Side-chain changes in a minibinder against a Dyadobacter NUDIX hydrolase

Our target was a NUDIX hydrolase from Dyadobacter, with this sequence: MQTLNADIGTIYGGSVRVRVCGICVHENRILLVNHLLYGPDGAFWSPPGGGIYFGETAEHALAREFREETGLEVTVGQLLFVNEHIADPLHAVELFFEITSFKGQLAAGFDPEMAADGQVIRDVRFMAWGEIEALEPQQRHRILNSAGSLAGIFELNKYITGD

The starting binder, three helices in 83 residues, had this one: MTPNQRALEILANAAQAYIAEGKRRFSDAEGYTQHFSSAQRRLHDLFGRLVEENPGLDADVAWLILDGFKHAAYRIVQEARAR

Predicted complex (target, then binder):
Amino acid sequence: MQTLNADIGTIYGGSVRVRVCGICVHENRILLVNHLLYGPDGAFWSPPGGGIYFGETAEHALAREFREETGLEVTVGQLLFVNEHIADPLHAVELFFEITSFKGQLAAGFDPEMAADGQVIRDVRFMAWGEIEALEPQQRHRILNSAGSLAGIFELNKYITGD
Amino acid sequence: MTPNQRALEILANAAQAYIAEGKRRFSDAEGYTQHFSSAQRRLHDLFGRLVEENPGLDADVAWLILDGFKHAAYRIVQEARAR
Repeated sequence: MQTLNADIGTIYGGSVRVRVCGICVHENRILLVNHLLYGPDGAFWSPPGGGIYFGETAEHALAREFREETGLEVTVGQLLFVNEHIADPLHAVELFFEITSFKGQLAAGFDPEMAADGQVIRDVRFMAWGEIEALEPQQRHRILNSAGSLAGIFELNKYITGD
Repeated sequence: MTPNQRALEILANAAQAYIAEGKRRFSDAEGYTQHFSSAQRRLHDLFGRLVEENPGLDADVAWLILDGFKHAAYRIVQEARAR
């Protein structure tokens, strides 16, 4: 049996990654996860989400990501919009779904493939729009830069491309 | 190549190198998990330094590079567990 190992381009180049993300609004706040720590403020906030694994449906992937990143069991609703991001070396398509309900206690999540000392998820919060506006634009996902308000997220174009 | 494009390339190359090193040096889930945990921490530290050195670095692309590393690491660990 022959495998195509050592193909360096398989992580980033030559393929399109499909990710799922969830828009979970509760009491005029949106659920966001801080995945990155850098600089004095150490933040990049985005809706919970991640890649779809081979053989996994988008709905199953999103529910899994919510459990892993936020501790919540969620009901995945309709597709709201798609964000396509092309910036060498990356090509990603992100499917944004509405989260219609959730159960459980919010808790900072973990990456199950990493040991404790490799965990990088620092915080998960329901954030008001004013708190989001207080972030620098580079500290938050681009759809938060585009929307202008929580209501505006639900009014975005169904297919969004970045420059 | 702009300084910001170079910074993103440095991050992507580091992530790819850690994946290749893991596959070369280890063969079971425990070894992969320890290796990729250390690599993830080092990649986030590298990202922090690159942001400090490169105002205007595209954080969305940098985040997607790190997310891609995590995705690849998961696949490798899960394949090892399935054996």

Let's begin with the site. The binder's helix 1 lay against target I11 and Y12, while helix 2 ran from the target's M114 loop to its Y38. Helix 3 crossed target F44 and H85, passed the basic pair R17 and R19, and ended beside Y53 and the acidic D111 and E113.

Every structure and binding effect here was computed, not measured. Each mutant was built on, and compared with, the best design so far, which I'll call the reference.

Mutant 1. With D60K and W63N in place, predicted binding was far weaker than for the starting reference. On binder helix 3, D60 had formed a salt bridge with target R142, and W63 had rested against target H35 and F44. The mutant could not be placed reliably, so there were no new contacts to inspect. Reversing a charge and removing a large ring were both plausible costs, and neither mutation was kept.

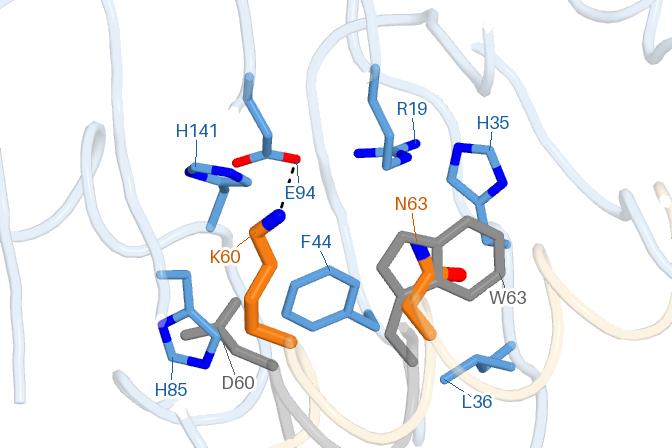
D60K and W63N near target H35, F44 and H85, with old side chains gray, new ones orange and target residues blue. Throughout, dashed lines are the polar contacts of just the one model drawn; a bond that most other predictions lack is treated as absent in the text.

Mutant 2. Applied to this binder, I65Y was predicted to be detrimental. Binder I65, on helix 3, had touched target Y12 and L90. Tyrosine preserved those contacts, reached P89 and hydrogen-bonded to the backbone of A87 and L90. Elsewhere, though, binder Q16 lost target I11 and binder V51 lost target Y38. Perhaps accommodating the ring cost more than its new bonds returned. Isoleucine stayed.

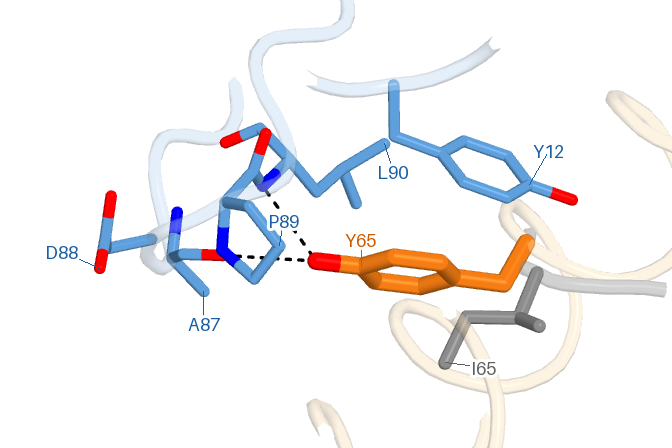
I65Y among target Y12, A87, P89 and L90.

Mutant 3. Next came F36Y with I65H, and modelled binding held. On helix 2, Y36 only grazed target M114, where phenylalanine had sat snugly. Binder H65 added a hydrogen bond to target Y12 and still touched L90. The binder also shifted, exchanging contacts between helix 1 and target I8, I11 and Y12. Gains and losses may have cancelled, and the reference was unchanged.

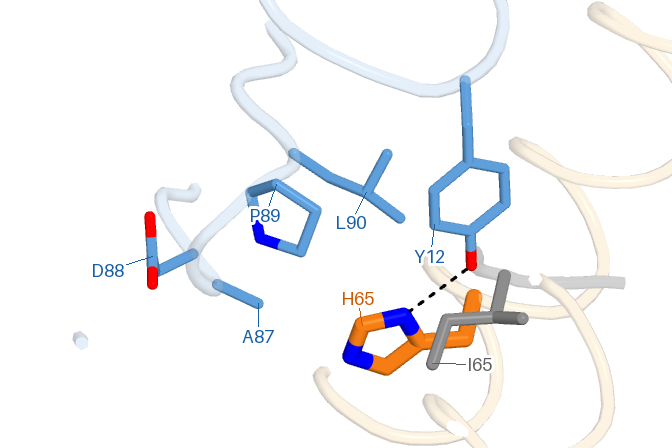
I65H beside target Y12 and the stretch from A87 to L90.

Mutant 4. With Y74K in place, computed binding was far stronger than for the reference. Late in helix 3, the tyrosine had leaned on target Y53, P112 and E113. Lysine instead formed salt bridges with target E68 and D111 while staying against E113. A flexible, positive side chain apparently suited this acidic patch much better than a neutral ring, even though binder D60 lost its salt bridge to target R142. This mutant became the reference.

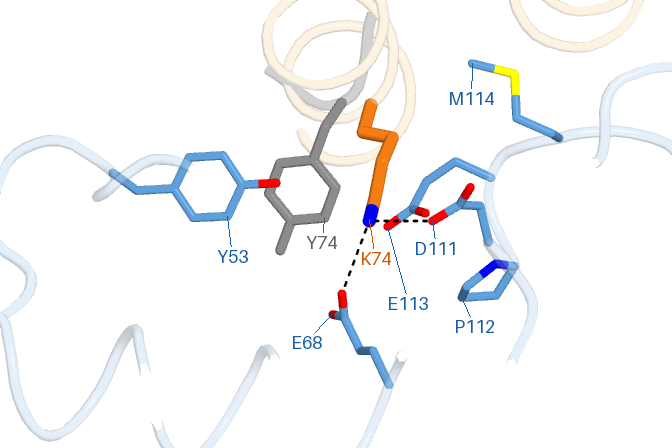
Y74K with target Y53, E68, D111 and E113.

Mutant 5. Applied together, H71Y and R81K were predicted to harm binding. Both lay on helix 3. Y71 retained histidine's contacts with target G51 and Y53 and added a hydrogen bond to the I52 backbone, while K81 gave up arginine's hydrogen bond to the backbone of target P112. That loss may have mattered, but neither mutation was tested alone. Both were dropped.

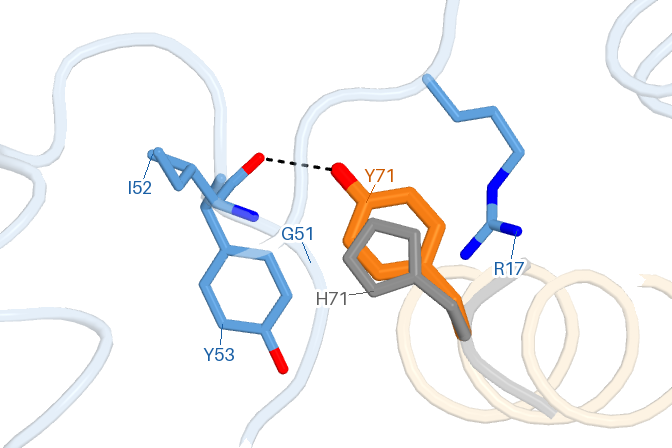
H71Y near target R17, G51, I52 and Y53.

Mutant 6. For K23R with D60Q, the prediction was that binding held. K23, on helix 1, had only brushed target D7 and I8, and arginine found no lasting partner. Binder Q60 kept aspartate's hydrogen bond to the backbone of target R142 but no longer touched F44 or H141. Those contacts seemed dispensable, and the reference stood.

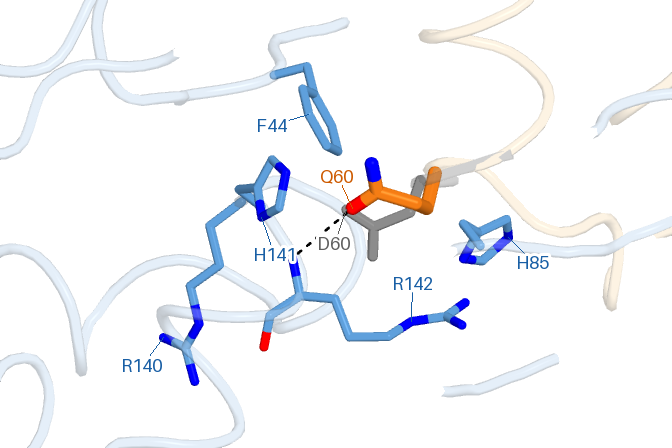
D60Q beside target F44, H141 and R142.

Mutant 7. With D60Q alone, expected binding was about the same as for the reference. Again the hydrogen bond to the target's R142 backbone survived while the surrounding packing fell away. This suggested that position 60 did not need a negative charge, consistent with its salt bridge having already disappeared. Aspartate was retained.

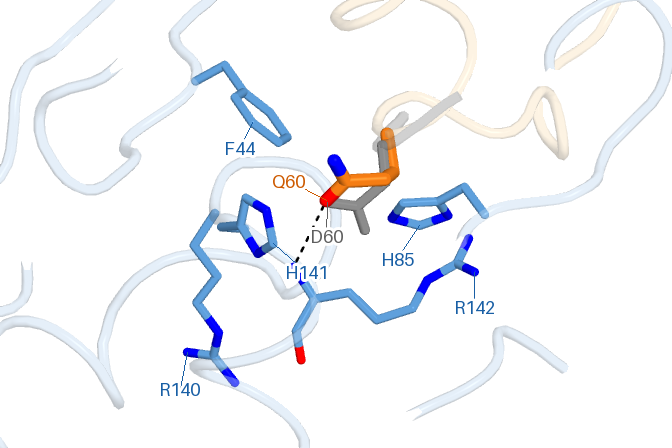
D60Q with target F44, H85 and R140 to R142.

Mutant 8. Applied to the reference, D60F was predicted to be neutral. Phenylalanine lost the hydrogen bond but lay against target F44, H85, H141 and R142, while binder A59, V61 and L64 shed some contacts. The ring's packing may have offset those losses. Acid, amide and aromatic side chains thus performed alike here, and D60 remained.

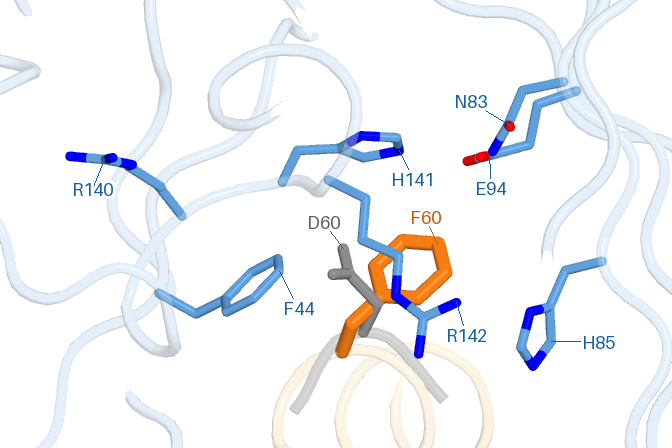
D60F among target F44, H85, H141 and R142.

Mutant 9. Then came D60G with W63T, and modelled binding worsened. Glycine scarcely reached target F44. The reference's tryptophan had spanned target R19, H35, L37, F44 and S46, whereas threonine met only H35, L36 and F44. Given the tolerance at position 60, losing the broad ring was a likely cause, but glycine could also have loosened the helix. The pair was discarded.

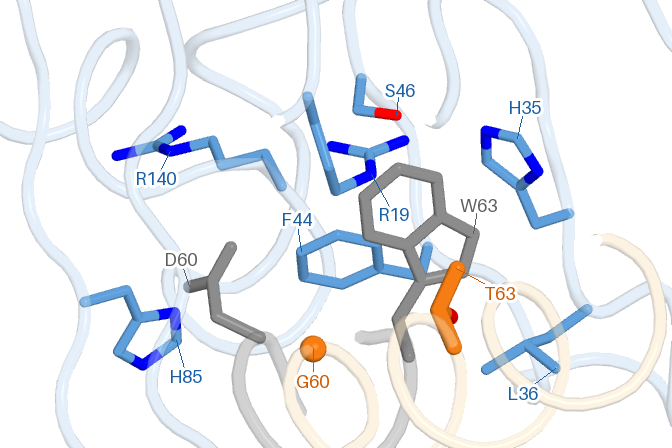
W63T and D60G near target R19, H35, F44 and S46.

Mutant 10. With Q16V and S37N in place, predicted binding was far weaker than for the reference. On helix 1, V16 exchanged target I11 for I8. On helix 2, N37 touched target M114 and A115 but lacked serine's hydrogen bond to the A115 backbone, and binder T33 lost its packing on both. Binder K74 also came near the like-charged target R64. A poorer fit along the M114 loop was one possible reading, though either mutation could have contributed. Neither was kept.

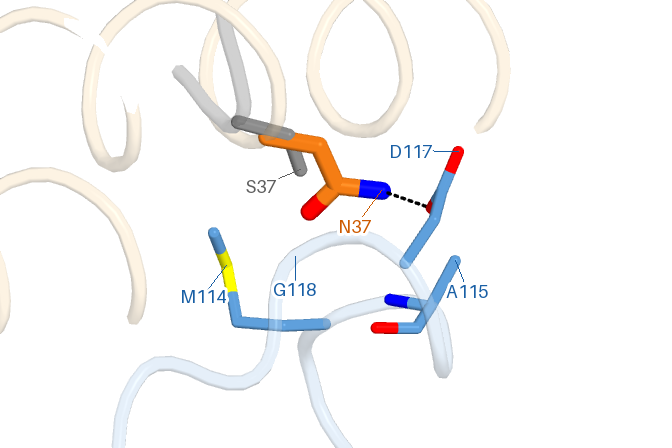
S37N beside target M114, A115, D117 and G118.

Mutant 11. Introduced alone, H71E was computed to be neutral for binding. Histidine had rested on target G51 and Y53. Glutamate formed a salt bridge with target R17 and a hydrogen bond to the G51 backbone, but also sat near the target's acidic E65. Repulsion may have cancelled the attraction, and histidine stayed.

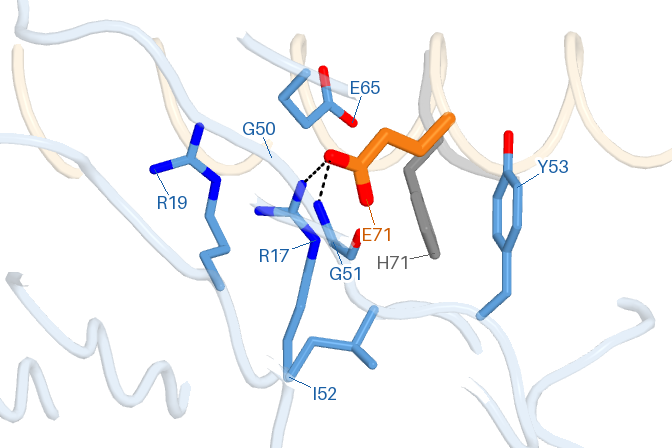
H71E with target R17, G51, Y53 and E65.

Mutant 12. For I65Y with F69G, predicted binding worsened greatly. Y65 added contacts with target P89 and L90, but binder A12 lost target Y12 and P89. F69, on helix 3, had hardly touched the target, and glycine there made a backbone hydrogen bond to Y12. I65Y had already been unfavorable on the earlier reference, and glycine may have added to the cost by destabilizing the binder's fold. The reference stood.

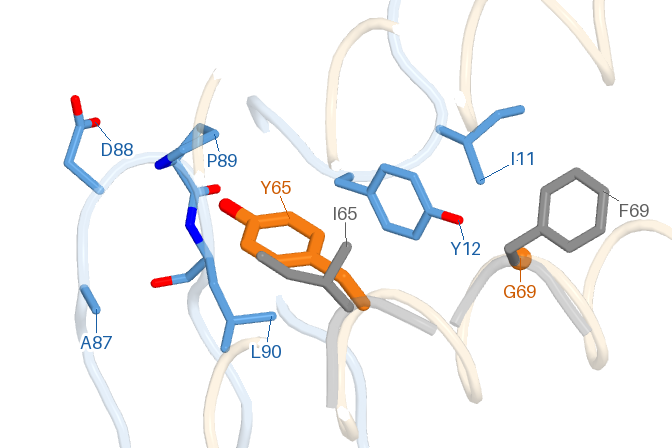
I65Y and F69G near target I11, Y12, P89 and L90.

Mutant 13. With E9H and A59H in place, modelled binding was stronger than for the reference. E9, on helix 1, had lacked a steady partner, whereas histidine hydrogen-bonded to target D88 and touched P89. At the start of helix 3, H59 traded alanine's contact with target F44 for L37, kept Q138 and hydrogen-bonded to Y38. Either new polar contact could have helped, as could removing an acid near D88. Both mutations entered the reference.

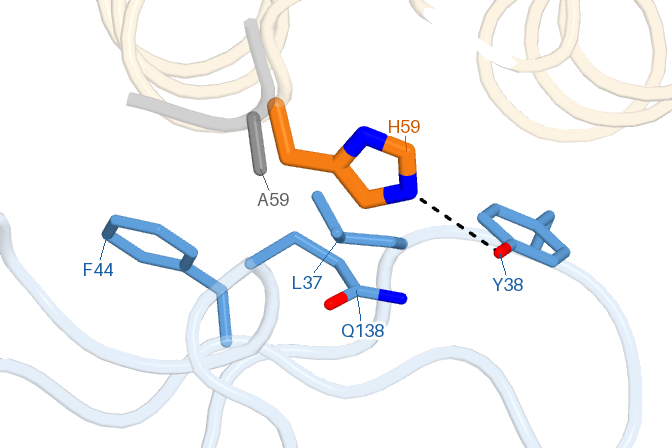
A59H among target L37, Y38, F44 and Q138.

Mutant 14. Applied to this new reference, T33K and V61A were predicted to be neutral. On helix 2, lysine moved threonine's hydrogen bond from the backbone of target E113 to that of P112. On helix 3, alanine largely withdrew from target H85, A87 and L90, while binder D58 gained a hydrogen bond to target H85 and a salt bridge with R142, possibly compensating. Neither mutation was adopted.

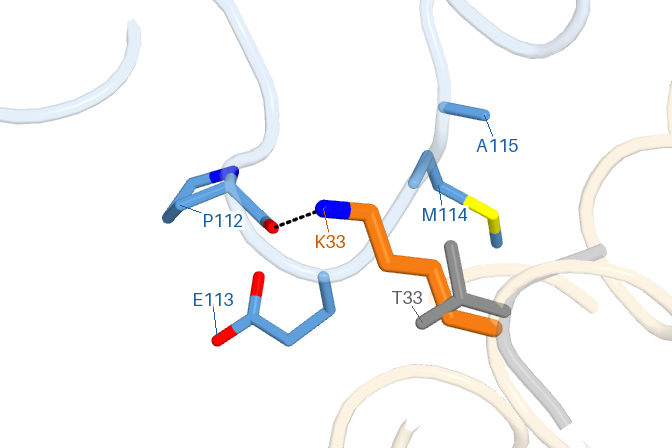
T33K beside target P112, E113, M114 and A115.

Mutant 15. When Q16D was paired with T33K, computed binding held. K33 again bonded to the backbone of target P112. The shorter D16 only skimmed target T10, I11 and Y12, where glutamine had packed, and binder F69 lost its backbone hydrogen bond to Y12. The contacts did not explain why those losses cost so little. The reference was unchanged.

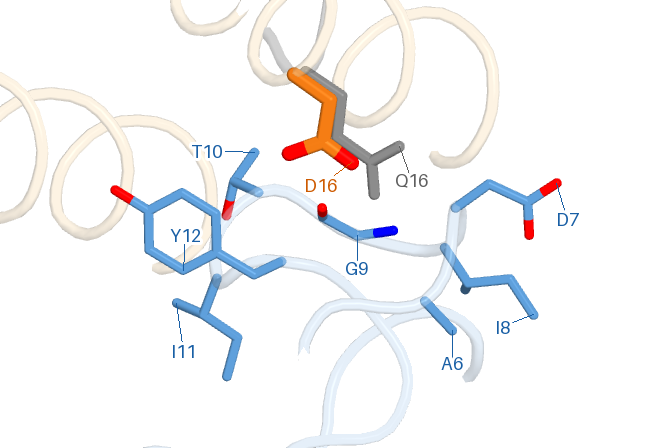
Q16D alongside the target segment from A6 to Y12.

The best design overall was mutant 13, which carried E9H, A59H and Y74K and was predicted to bind far better than the start: MTPNQRALHILANAAQAYIAEGKRRFSDAEGYTQHFSSAQRRLHDLFGRLVEENPGLDHDVAWLILDGFKHAAKRIVQEARAR

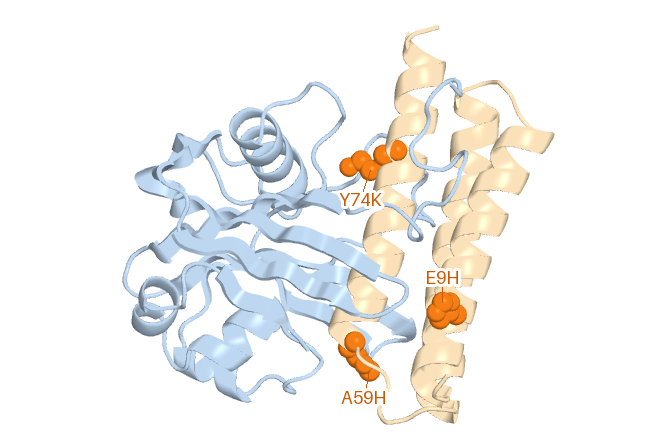
The final complex, with the target pale blue, the binder pale orange, and the side chains from E9H, A59H and Y74K as orange spheres.

So what did this target want? The predictions favored an interface carried by binder helix 3, most clearly with lysine at position 74 facing target E68, D111 and E113. They also favored histidines at 9 and 59, tested only together, hydrogen-bonding to target D88 and Y38. Paired mutations suggested keeping a broad aromatic at 63, a small hydrogen-bonding residue at 37 and arginine at 81. Binder L64, D67 and K70 supplied hydrophobic packing and complementary charges, but were never varied.

Position 60 accepted glutamine or phenylalanine, and glutamate at 71, between opposite target charges, gained nothing. The predictions argued against tyrosine in place of isoleucine at 65, especially alongside glycine at 69, and against the pairs Q16V with S37N and H71Y with R81K. They likewise disfavored shrinking W63 while putting lysine or glycine at 60.